# Designing a minibinder for a Tox-URI2 domain

The target is a Tox-URI2 domain-containing protein from Bacillales.

Target sequence: MVIVRRVKKVQHGYEISEKSTGDVVKTGISGQKLNKNGTSPRANSQVNRWNKKDGKDKYEAKVVKPNIPNRQKALTWESQNAQRLWDKGNSMSKHQRPRPWE

Starting binder sequence: MLARFNFSRRLTEDEKRMIYDEIADEVQELLENGDFRAARRMFEAYVAELRRLGEGNESAEDLVEELEIWFASAFAEYREEARRAA

The predicted pose of the binder on its target:
């Protein structure tokens, strides 16, 4: 199946980190509209799932790049941001793709 | 809509993001408009289809769980907002 993406849908970029250390475990993108408080529904859901699994308030999410014009630019940003976070020494321990440092 | 994805193997991260965003966008629009019964019906129909197509597929099962956690929170938040505005 050939996937053709609508290019006009605004995206945002987020990071999920461990609260106690500030270590970033994942970066991601979503086309979902941001909540009124500026948080990402996608990232919040992932944090809620992981915190539930670990039984404690371990992770938090942050929108770090709102208003990315389209998905193609968001994917490029995600790859660049993943590399940047890795280069700064973050674990990226829950980040699956893209992993440009490998 | 979901039939265009291949559930006989692990979904890629991109496929999971596409499925999630498509479902959540349509449901969230109904929630924003205050159409709570339609939002729940649509969400439940999508999850039922995703469960059927993704039976035994761990990545699809993970996606369902993420969507259910999102919907429970979103539904409650939009209903409370609507109650306060009334």
């Amino acid at each position: 199946m050939v996937i053709v993406r609508r290019v006009k849908k605004v995206q945002h970029g987020y990071e999920i980190s461990e609260k106690s250390t500030g270590d970033v475990v994942k970066t991601g993108i979503s086309g979902q509209k941001l909540n009124k408080n500026g948080t990402s529904p996608r990232a919040n859901s992932q944090v809620n799932r992981w915190n539930k699994k670990d039984g404690k308030d371990k992770y938090e999410a942050k929108v770090v790049k709102p208003n990315i014009p389209n998905r193609q630019k968001a994917l490029t940003w995600e790859s660049q941001n993943a590399q940047r976070l890795w280069d700064k020494g973050n674990s990226m321990s829950k980040h699956q793709r893209p992993r440009p440092w490998e | 809509m979901l039939a265009r994805f291949n559930f006989s193997r692990r979904l890629t991260e991109d496929e999971k993001r596409m499925i999630y965003d498509e479902i959540a966008d349509e449901v969230q629009e109904l929630l924003e408009n205050g159409d709570f019964r339609a939002a729940r019906r649509m969400f439940e129909a999508y999850v039922a289809e995703l469960r059927r197509l993704g039976e035994g597929n761990e990545s699809a099962e993970d996606l369902v769980e993420e969507l259910e956690i999102w919907f429970a929170s979103a539904f409650a938040e939009y209903r409370e907002e609507a109650r306060r505005a009334a």

All structures and effects on binding described here are computed, not measured.

## Mutant 1

Does changing Tyr20 to Trp, in the binder's first helix, help or hurt?

Prediction: It helps greatly. Tyrosine rests against the target's Arg42. Tryptophan keeps that contact and adds a hydrogen bond to target Gln32, and its larger ring probably covers this surface more fully. Trp20 is carried forward.

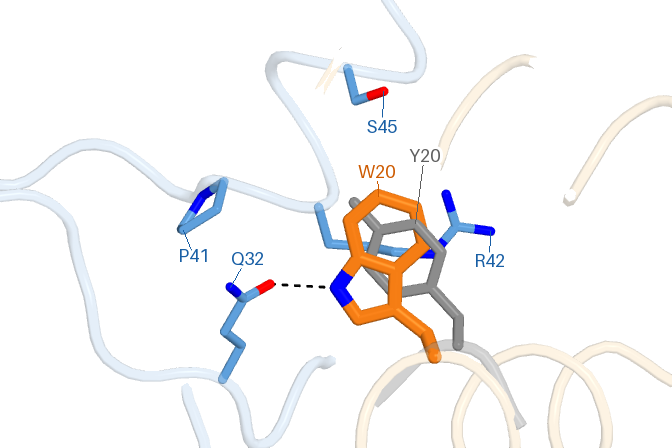
Tyr20 to Trp near target Gln32, Arg42 and Ser45, with the old side chain gray, the new one orange and target residues blue. These views use one predicted model apiece and draw its polar contacts as dashes; the text goes by what most predictions agree on, which may be fewer bonds.

## Mutant 2

Are the binder substitutions Arg17 to Lys (first helix) and Glu66 to Gln (third helix) expected to enhance or reduce affinity?

Prediction: They are expected to reduce it sharply. Arg17 forms a salt bridge with target Glu78, and Glu66 pairs with target Arg42 and Arg49. The mutant cannot be placed reliably on the target, so its contacts are unknown. Losing the charge at 66 is a plausible cause, but neither substitution is isolated. Both are dropped.

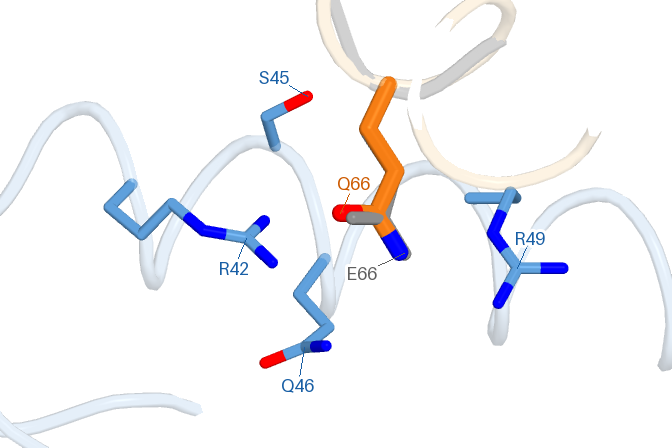
Glu66 to Gln, laid onto the earlier design's pose, near target Arg42, Ser45, Gln46 and Arg49.

## Mutant 3

Does Lys16 to Gln, in the binder's first helix, raise, lower or preserve binding?

Prediction: It raises it. Lysine only grazes target Arg42 and Gln96, and glutamine only grazes Arg42, so direct contacts explain little. Removing a positive charge near an arginine may ease repulsion. Gln16 joins the best design so far.

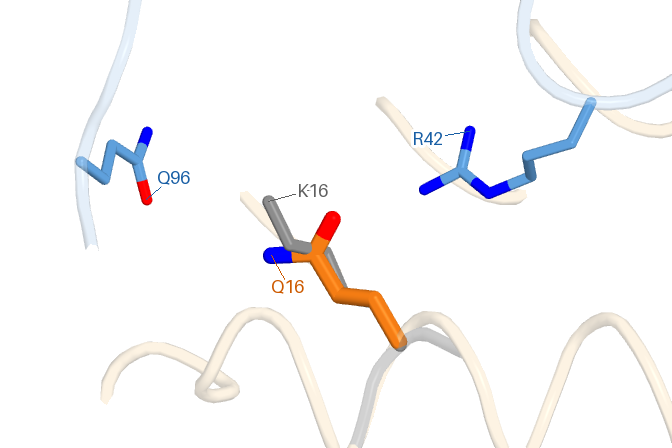
Lys16 to Gln near target Arg42 and Gln96.

## Mutant 4

How do Glu13 to Gln and Glu32 to Gln, both in the binder's first helix, change affinity?

Prediction: They probably lower it greatly. Glu13 loses its salt bridge with target Lys26, and Glu32 its bridge with target Lys33. Gln13 instead hydrogen bonds to the target's Glu78 and the backbone of Gln96 and Arg97, while binder Gln32 makes little contact. Neutral amides apparently cannot replace the charge pairs, though either loss could dominate. The glutamates stay.

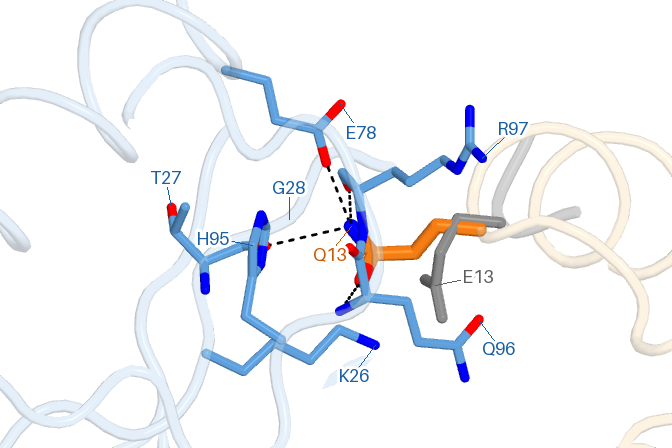
Glu13 to Gln near target Lys26, Glu78, Gln96 and Arg97.

## Mutant 5

Does Arg17 to Ser, in the binder's first helix, help or hurt?

Prediction: It helps greatly. Arginine lies against target Ile29 and pairs with Glu78, whereas serine only brushes Ile29. Despite the lost salt bridge, binder Glu13 gains hydrogen bonds to the backbone of target Gln96 and Arg97. A small, uncharged residue may let the helix settle better on this largely basic surface. Ser17 is kept.

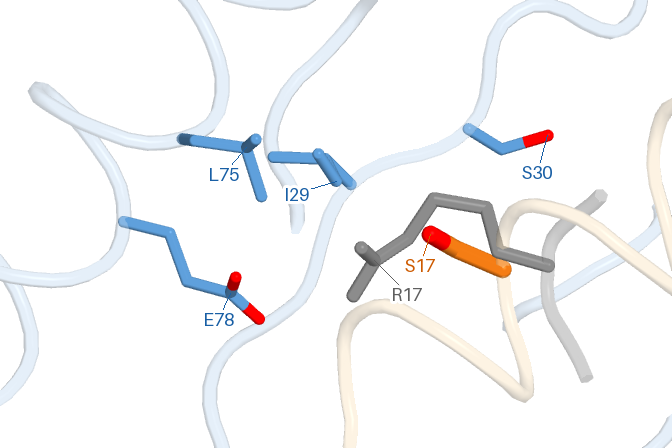
Arg17 to Ser near target Ile29, Ser30 and Glu78.

## Mutant 6

Is Glu13 to Tyr, in the binder's first helix, expected to enhance or reduce affinity?

Prediction: It is expected to reduce it sharply. Tyrosine lies against target Lys26, His95 and Gln96 and hydrogen bonds to the Lys94 backbone. However, the salt bridge to Lys26 and the backbone bonds to Gln96 and Arg97 disappear. As with Mutant 4, this suggests that the acid matters. Glu13 stays.

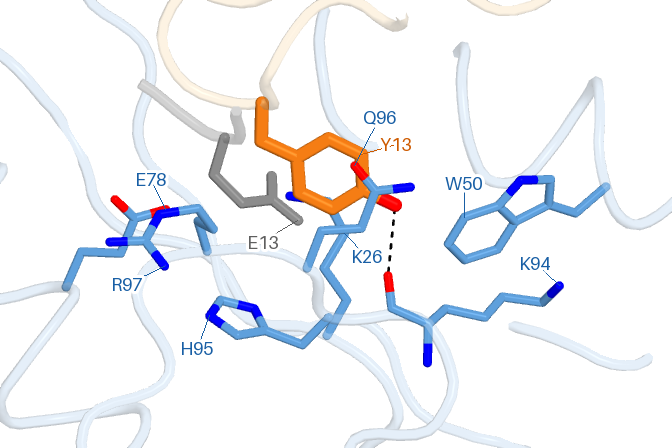
Glu13 to Tyr near target Lys26, Lys94, His95 and Gln96.

## Mutant 7

Do Arg10 to Pro, in the loop before the binder's first helix, and Glu66 to Asp, in its third helix, raise, lower or preserve binding?

Prediction: They raise it. Arg10 hardly reaches target Gln96, whereas the Pro10 backbone hydrogen bonds to target Arg97. Asp66 keeps glutamate's contacts, including salt bridges with target Arg42 and Arg49. Binder Gln16 and Trp70 gain hydrogen bonds to target Gln96 and Ser45, respectively. Proline may steady the loop, but credit cannot be divided. Both substitutions are carried forward.

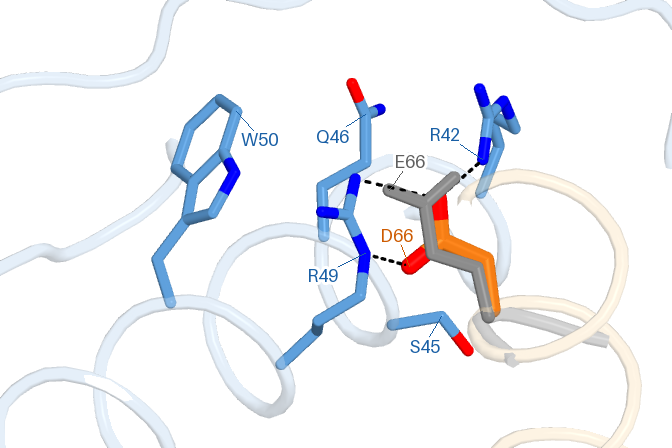
Glu66 to Asp near target Arg42, Ser45, Gln46 and Arg49.

## Mutant 8

How does Asp62 to Val, in the binder's third helix, change affinity?

Prediction: It probably lowers it. Aspartate sits against target Arg49 and forms a salt bridge, while uncharged valine scarcely reaches it. Other contacts are both gained and lost, but the missing charge pair is the simplest explanation. Asp62 stays.

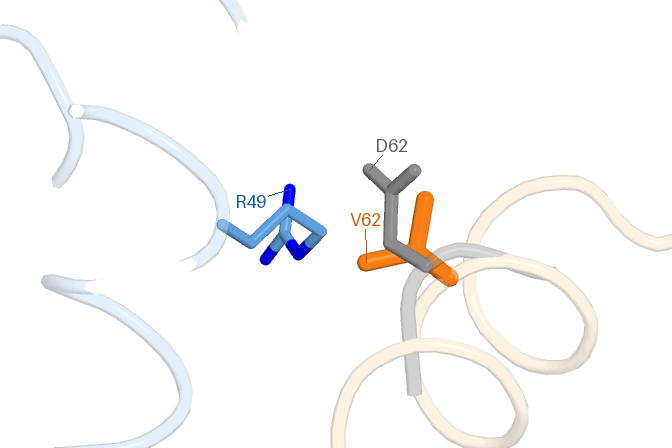
Asp62 to Val beside target Arg49.

## Mutant 9

Do the binder substitutions Asp21 to Glu (first helix) and Asp66 to Glu (third helix) help or hurt?

Prediction: They hurt. Glu21 gains salt bridges with target Lys9 and Arg71 but loses the hydrogen bond to Ser30, and binder Glu13 loses its bonds to the target backbone. Glu66 makes the same contacts as Asp66. The longer acid at 21 may displace the first helix, though its effect is not isolated. Both aspartates remain.

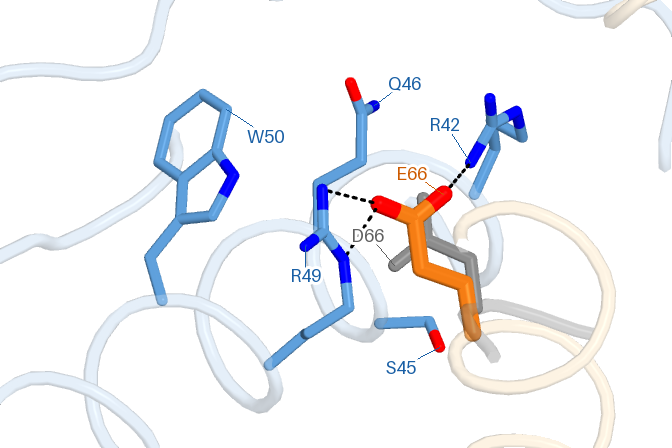
Asp66 to Glu near target Arg42, Ser45, Gln46 and Arg49.

## Mutant 10

Are the binder substitutions Gln16 to Glu (first helix) and Asp66 to Ile (third helix) expected to enhance or reduce affinity?

Prediction: They are expected to reduce it greatly. Position 16 trades a hydrogen bond with target Gln96 for a salt bridge with Arg42. Ile66 still touches target Ser45, Gln46 and Arg49 but cannot pair with Arg42 or Arg49. As in Mutant 2, losing the acid at 66 is a likely cause, although the accompanying substitution may contribute. Neither is kept.

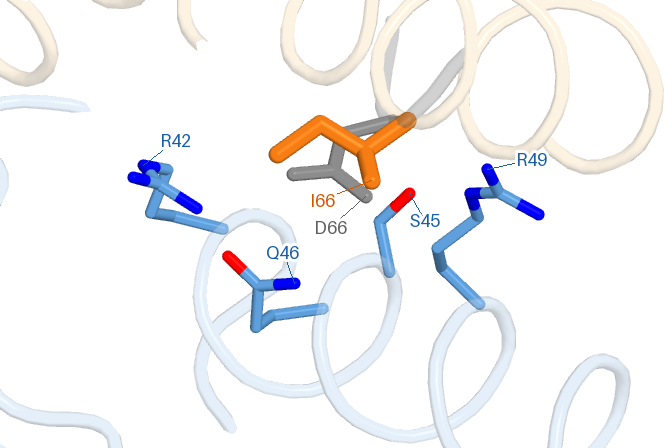
Asp66 to Ile near target Arg42, Ser45, Gln46 and Arg49.

## Mutant 11

Does Ser17 to Asn, in the binder's first helix, raise, lower or preserve binding?

Prediction: It lowers it. In the best design so far, serine hydrogen bonds to target Arg71. Asparagine bonds instead to the target's Arg42 and Ile29 backbone, while binder Glu13 loses contact with target Gln96. Even modest extra bulk here may disturb the helix's fit. Ser17 remains.

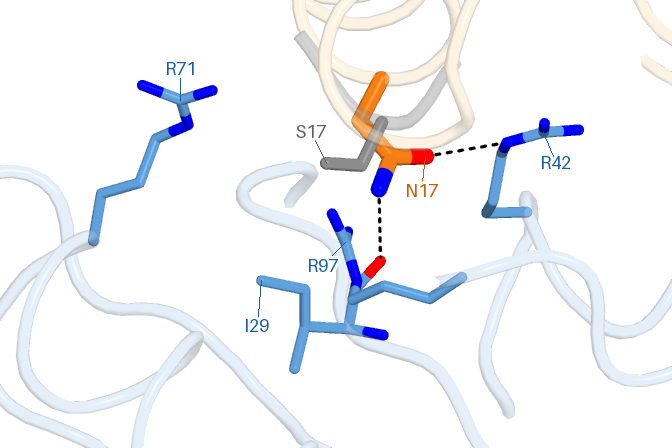
Ser17 to Asn near target Ile29, Arg42 and Arg71.

## Mutant 12

How does Asp21 to Val, in the binder's first helix, change affinity?

Prediction: It probably lowers it greatly. Aspartate hydrogen bonds to the target's Ser30 and Gly31 backbone. Valine's nonpolar side chain cannot do so and touches target Arg6 instead, which suggests that a polar anchor has been lost. Asp21 stays.

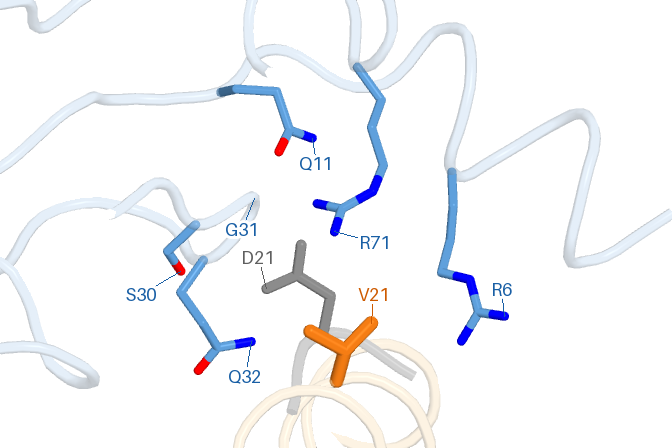
Asp21 to Val near target Arg6, Ser30 and Gly31.

## Mutant 13

Does Asp14 to Glu, in the binder's first helix, help or hurt?

Prediction: Neither. Both residues rest against target Leu75 and hydrogen bond to target Arg71 through their backbone, which probably makes side-chain length unimportant. Glutamate avoids aspartate's close approach to the like-charged target Glu78, without clear benefit. Asp14 is retained.

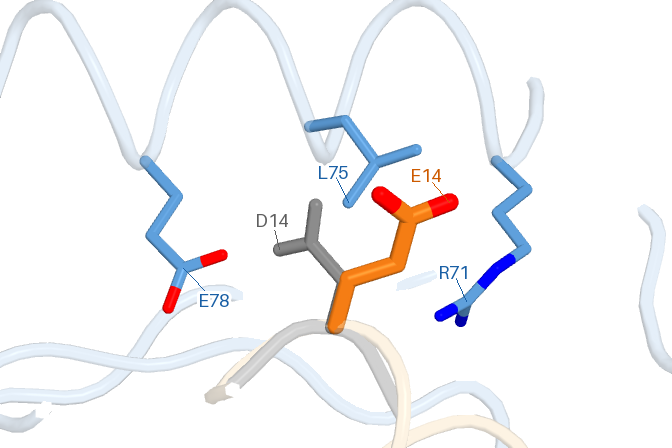
Asp14 to Glu near target Arg71, Leu75 and Glu78.

## Mutant 14

Is returning Trp20 to Tyr, in the binder's first helix, expected to enhance or reduce affinity?

Prediction: It is expected to reduce it sharply. Tyrosine here also hydrogen bonds to target Gln32 and lies against Arg42, but it lacks tryptophan's contact with Ser45. Binder Gln28 also loses its bond to target Gln32. Tryptophan's advantage therefore seems to lie in the size and fit of its ring more than in its hydrogen bond. Trp20 stays.

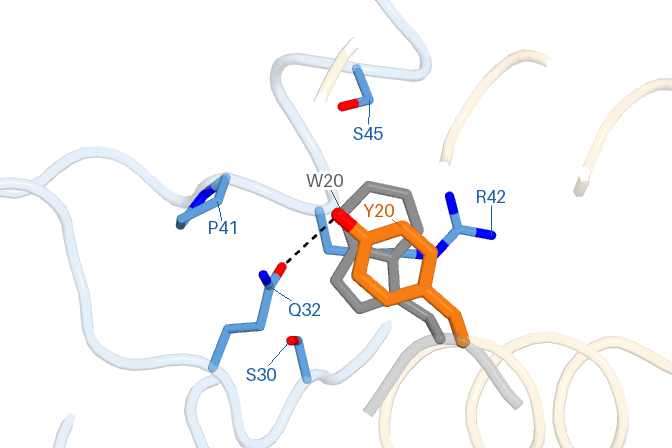
Trp20 to Tyr near target Gln32, Arg42 and Ser45.

## Mutant 15

Do Arg9 to Ile, in the loop before the binder's first helix, and Asp14 to Glu, within that helix, raise, lower or preserve binding?

Prediction: They roughly preserve it. Arg9 sits near the like-charged target Arg97, which isoleucine only skims. Glu14 keeps the contacts with target Arg71 and Leu75. Since Glu14 alone makes little difference, the repulsion at 9 appears to cost little. Neither substitution is adopted.

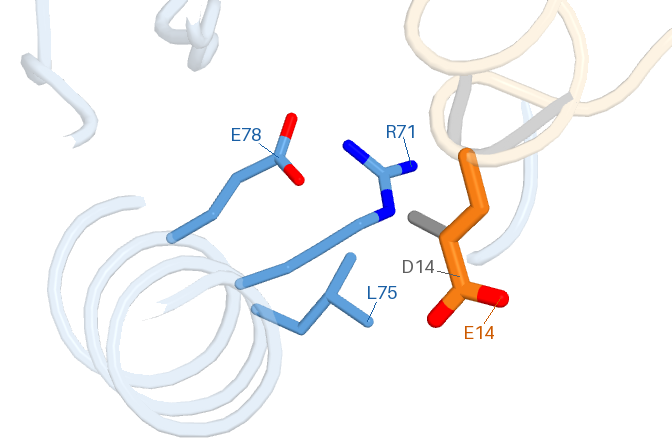
Asp14 to Glu, in the mutant also carrying Ile9, near target Arg71, Leu75 and Glu78.

## Mutant 16

How does Asp62 to Glu, in the binder's third helix, change affinity?

Prediction: It probably leaves it unchanged. Either acid rests against target Arg49 and forms the salt bridge. Together with the valine result, this suggests that charge matters more than length here. Asp62 is retained.

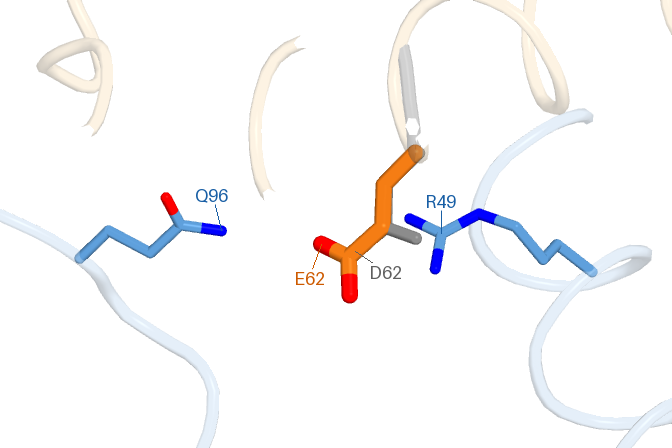
Asp62 to Glu near target Arg49 and Gln96.

## Mutant 17

Do Arg9 to Ala, in the loop before the binder's first helix, and Asp14 to Asn, within that helix, help or hurt?

Prediction: Neither. Alanine removes the positive charge near target Arg97. Asparagine removes the negative charge near target Glu78, keeps the Leu75 contact and adds a hydrogen bond to Arg71. Both positions seem tolerant, although opposing effects could cancel. The best design so far is unchanged.

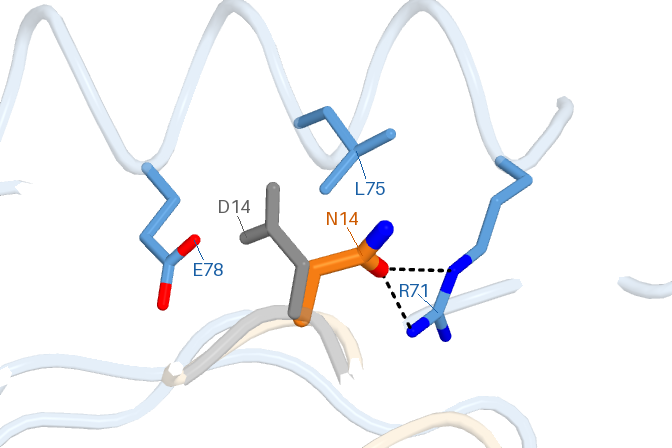
Asp14 to Asn near target Arg71, Leu75 and Glu78.

## Mutant 18

Is Asp21 to Thr, in the binder's first helix, expected to enhance or reduce affinity?

Prediction: It is expected to reduce it greatly. Aspartate's bonds to target Ser30 and Gly31 vanish, and threonine finds no lasting partner. Binder Glu13 and Asp14 also lose hydrogen bonds to the target. Polarity alone seems insufficient, and the site probably needs aspartate's shape and carboxylate. Asp21 stays.

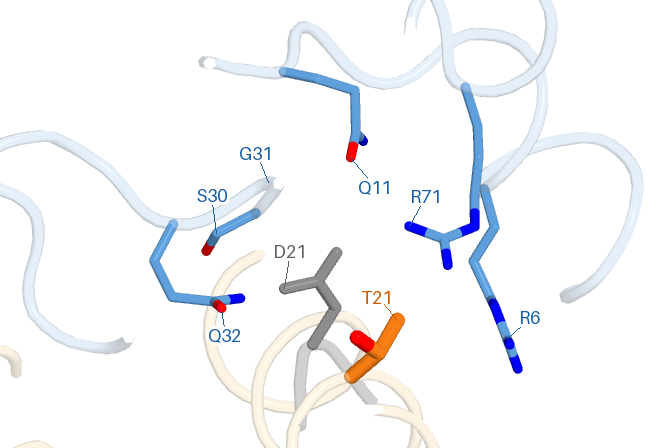
Asp21 to Thr near target Ser30, Gly31 and Arg71.

## Mutant 19

Does Asp25 to Glu, in the binder's first helix, raise, lower or preserve binding?

Prediction: It roughly preserves it. Both acids form a salt bridge with target Lys9, and glutamate also lies against it. The flexible lysine can probably accommodate either length. Asp25 is retained.

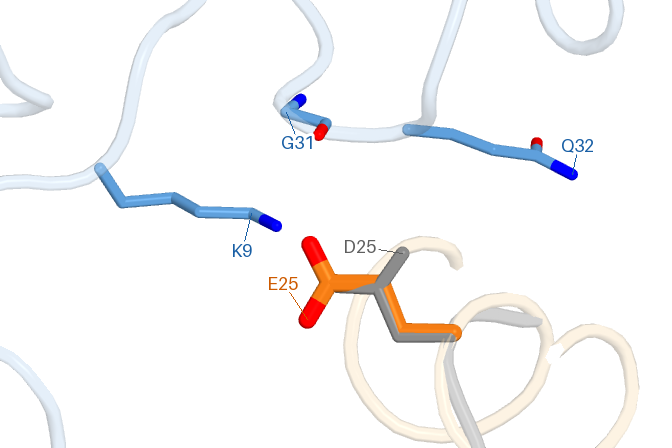
Asp25 to Glu near target Lys9, Gly31 and Gln32.

## What this target wants from a binder

The best design overall is Mutant 7, which carries Arg10 to Pro, Lys16 to Gln, Arg17 to Ser, Tyr20 to Trp and Glu66 to Asp. Its interface is modelled with confidence, and it is predicted to bind far better than the starting design.

Final binder sequence: MLARFNFSRPLTEDEQSMIWDEIADEVQELLENGDFRAARRMFEAYVAELRRLGEGNESAEDLVEDLEIWFASAFAEYREEARRAA

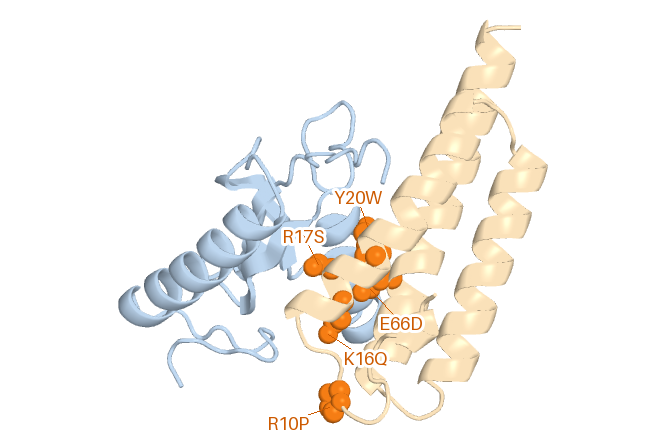
The final complex, with the target pale blue, the binder pale orange and side chains that differ from the start as orange spheres.

In the binder's first helix, the predictions favor a large aromatic ring, Trp20, against target Arg42 and Ser45, and a short acid, Asp21, bonded to target Ser30 and Gly31. They also favor Glu13 beside target Lys26, a small serine at 17 and neutral glutamine over lysine at 16.

In the third helix, they favor acids facing the target's arginines. Aspartate or glutamate suits binder position 62, while Asp66 pairs with target Arg42 and Arg49. The evidence for position 66, as for Pro10 and Glu32 in the binder, comes only from paired substitutions. Binder positions 9 and 14 tolerate the replacements tried, and 25 accepts either acid.

The predictions argue against removing the acids at binder positions 13, 21, 62 and 66, shrinking the ring at 20 or adding bulk at 17. On this largely basic surface, they favor a new salt bridge or hydrogen bond only if the existing anchors stay in place.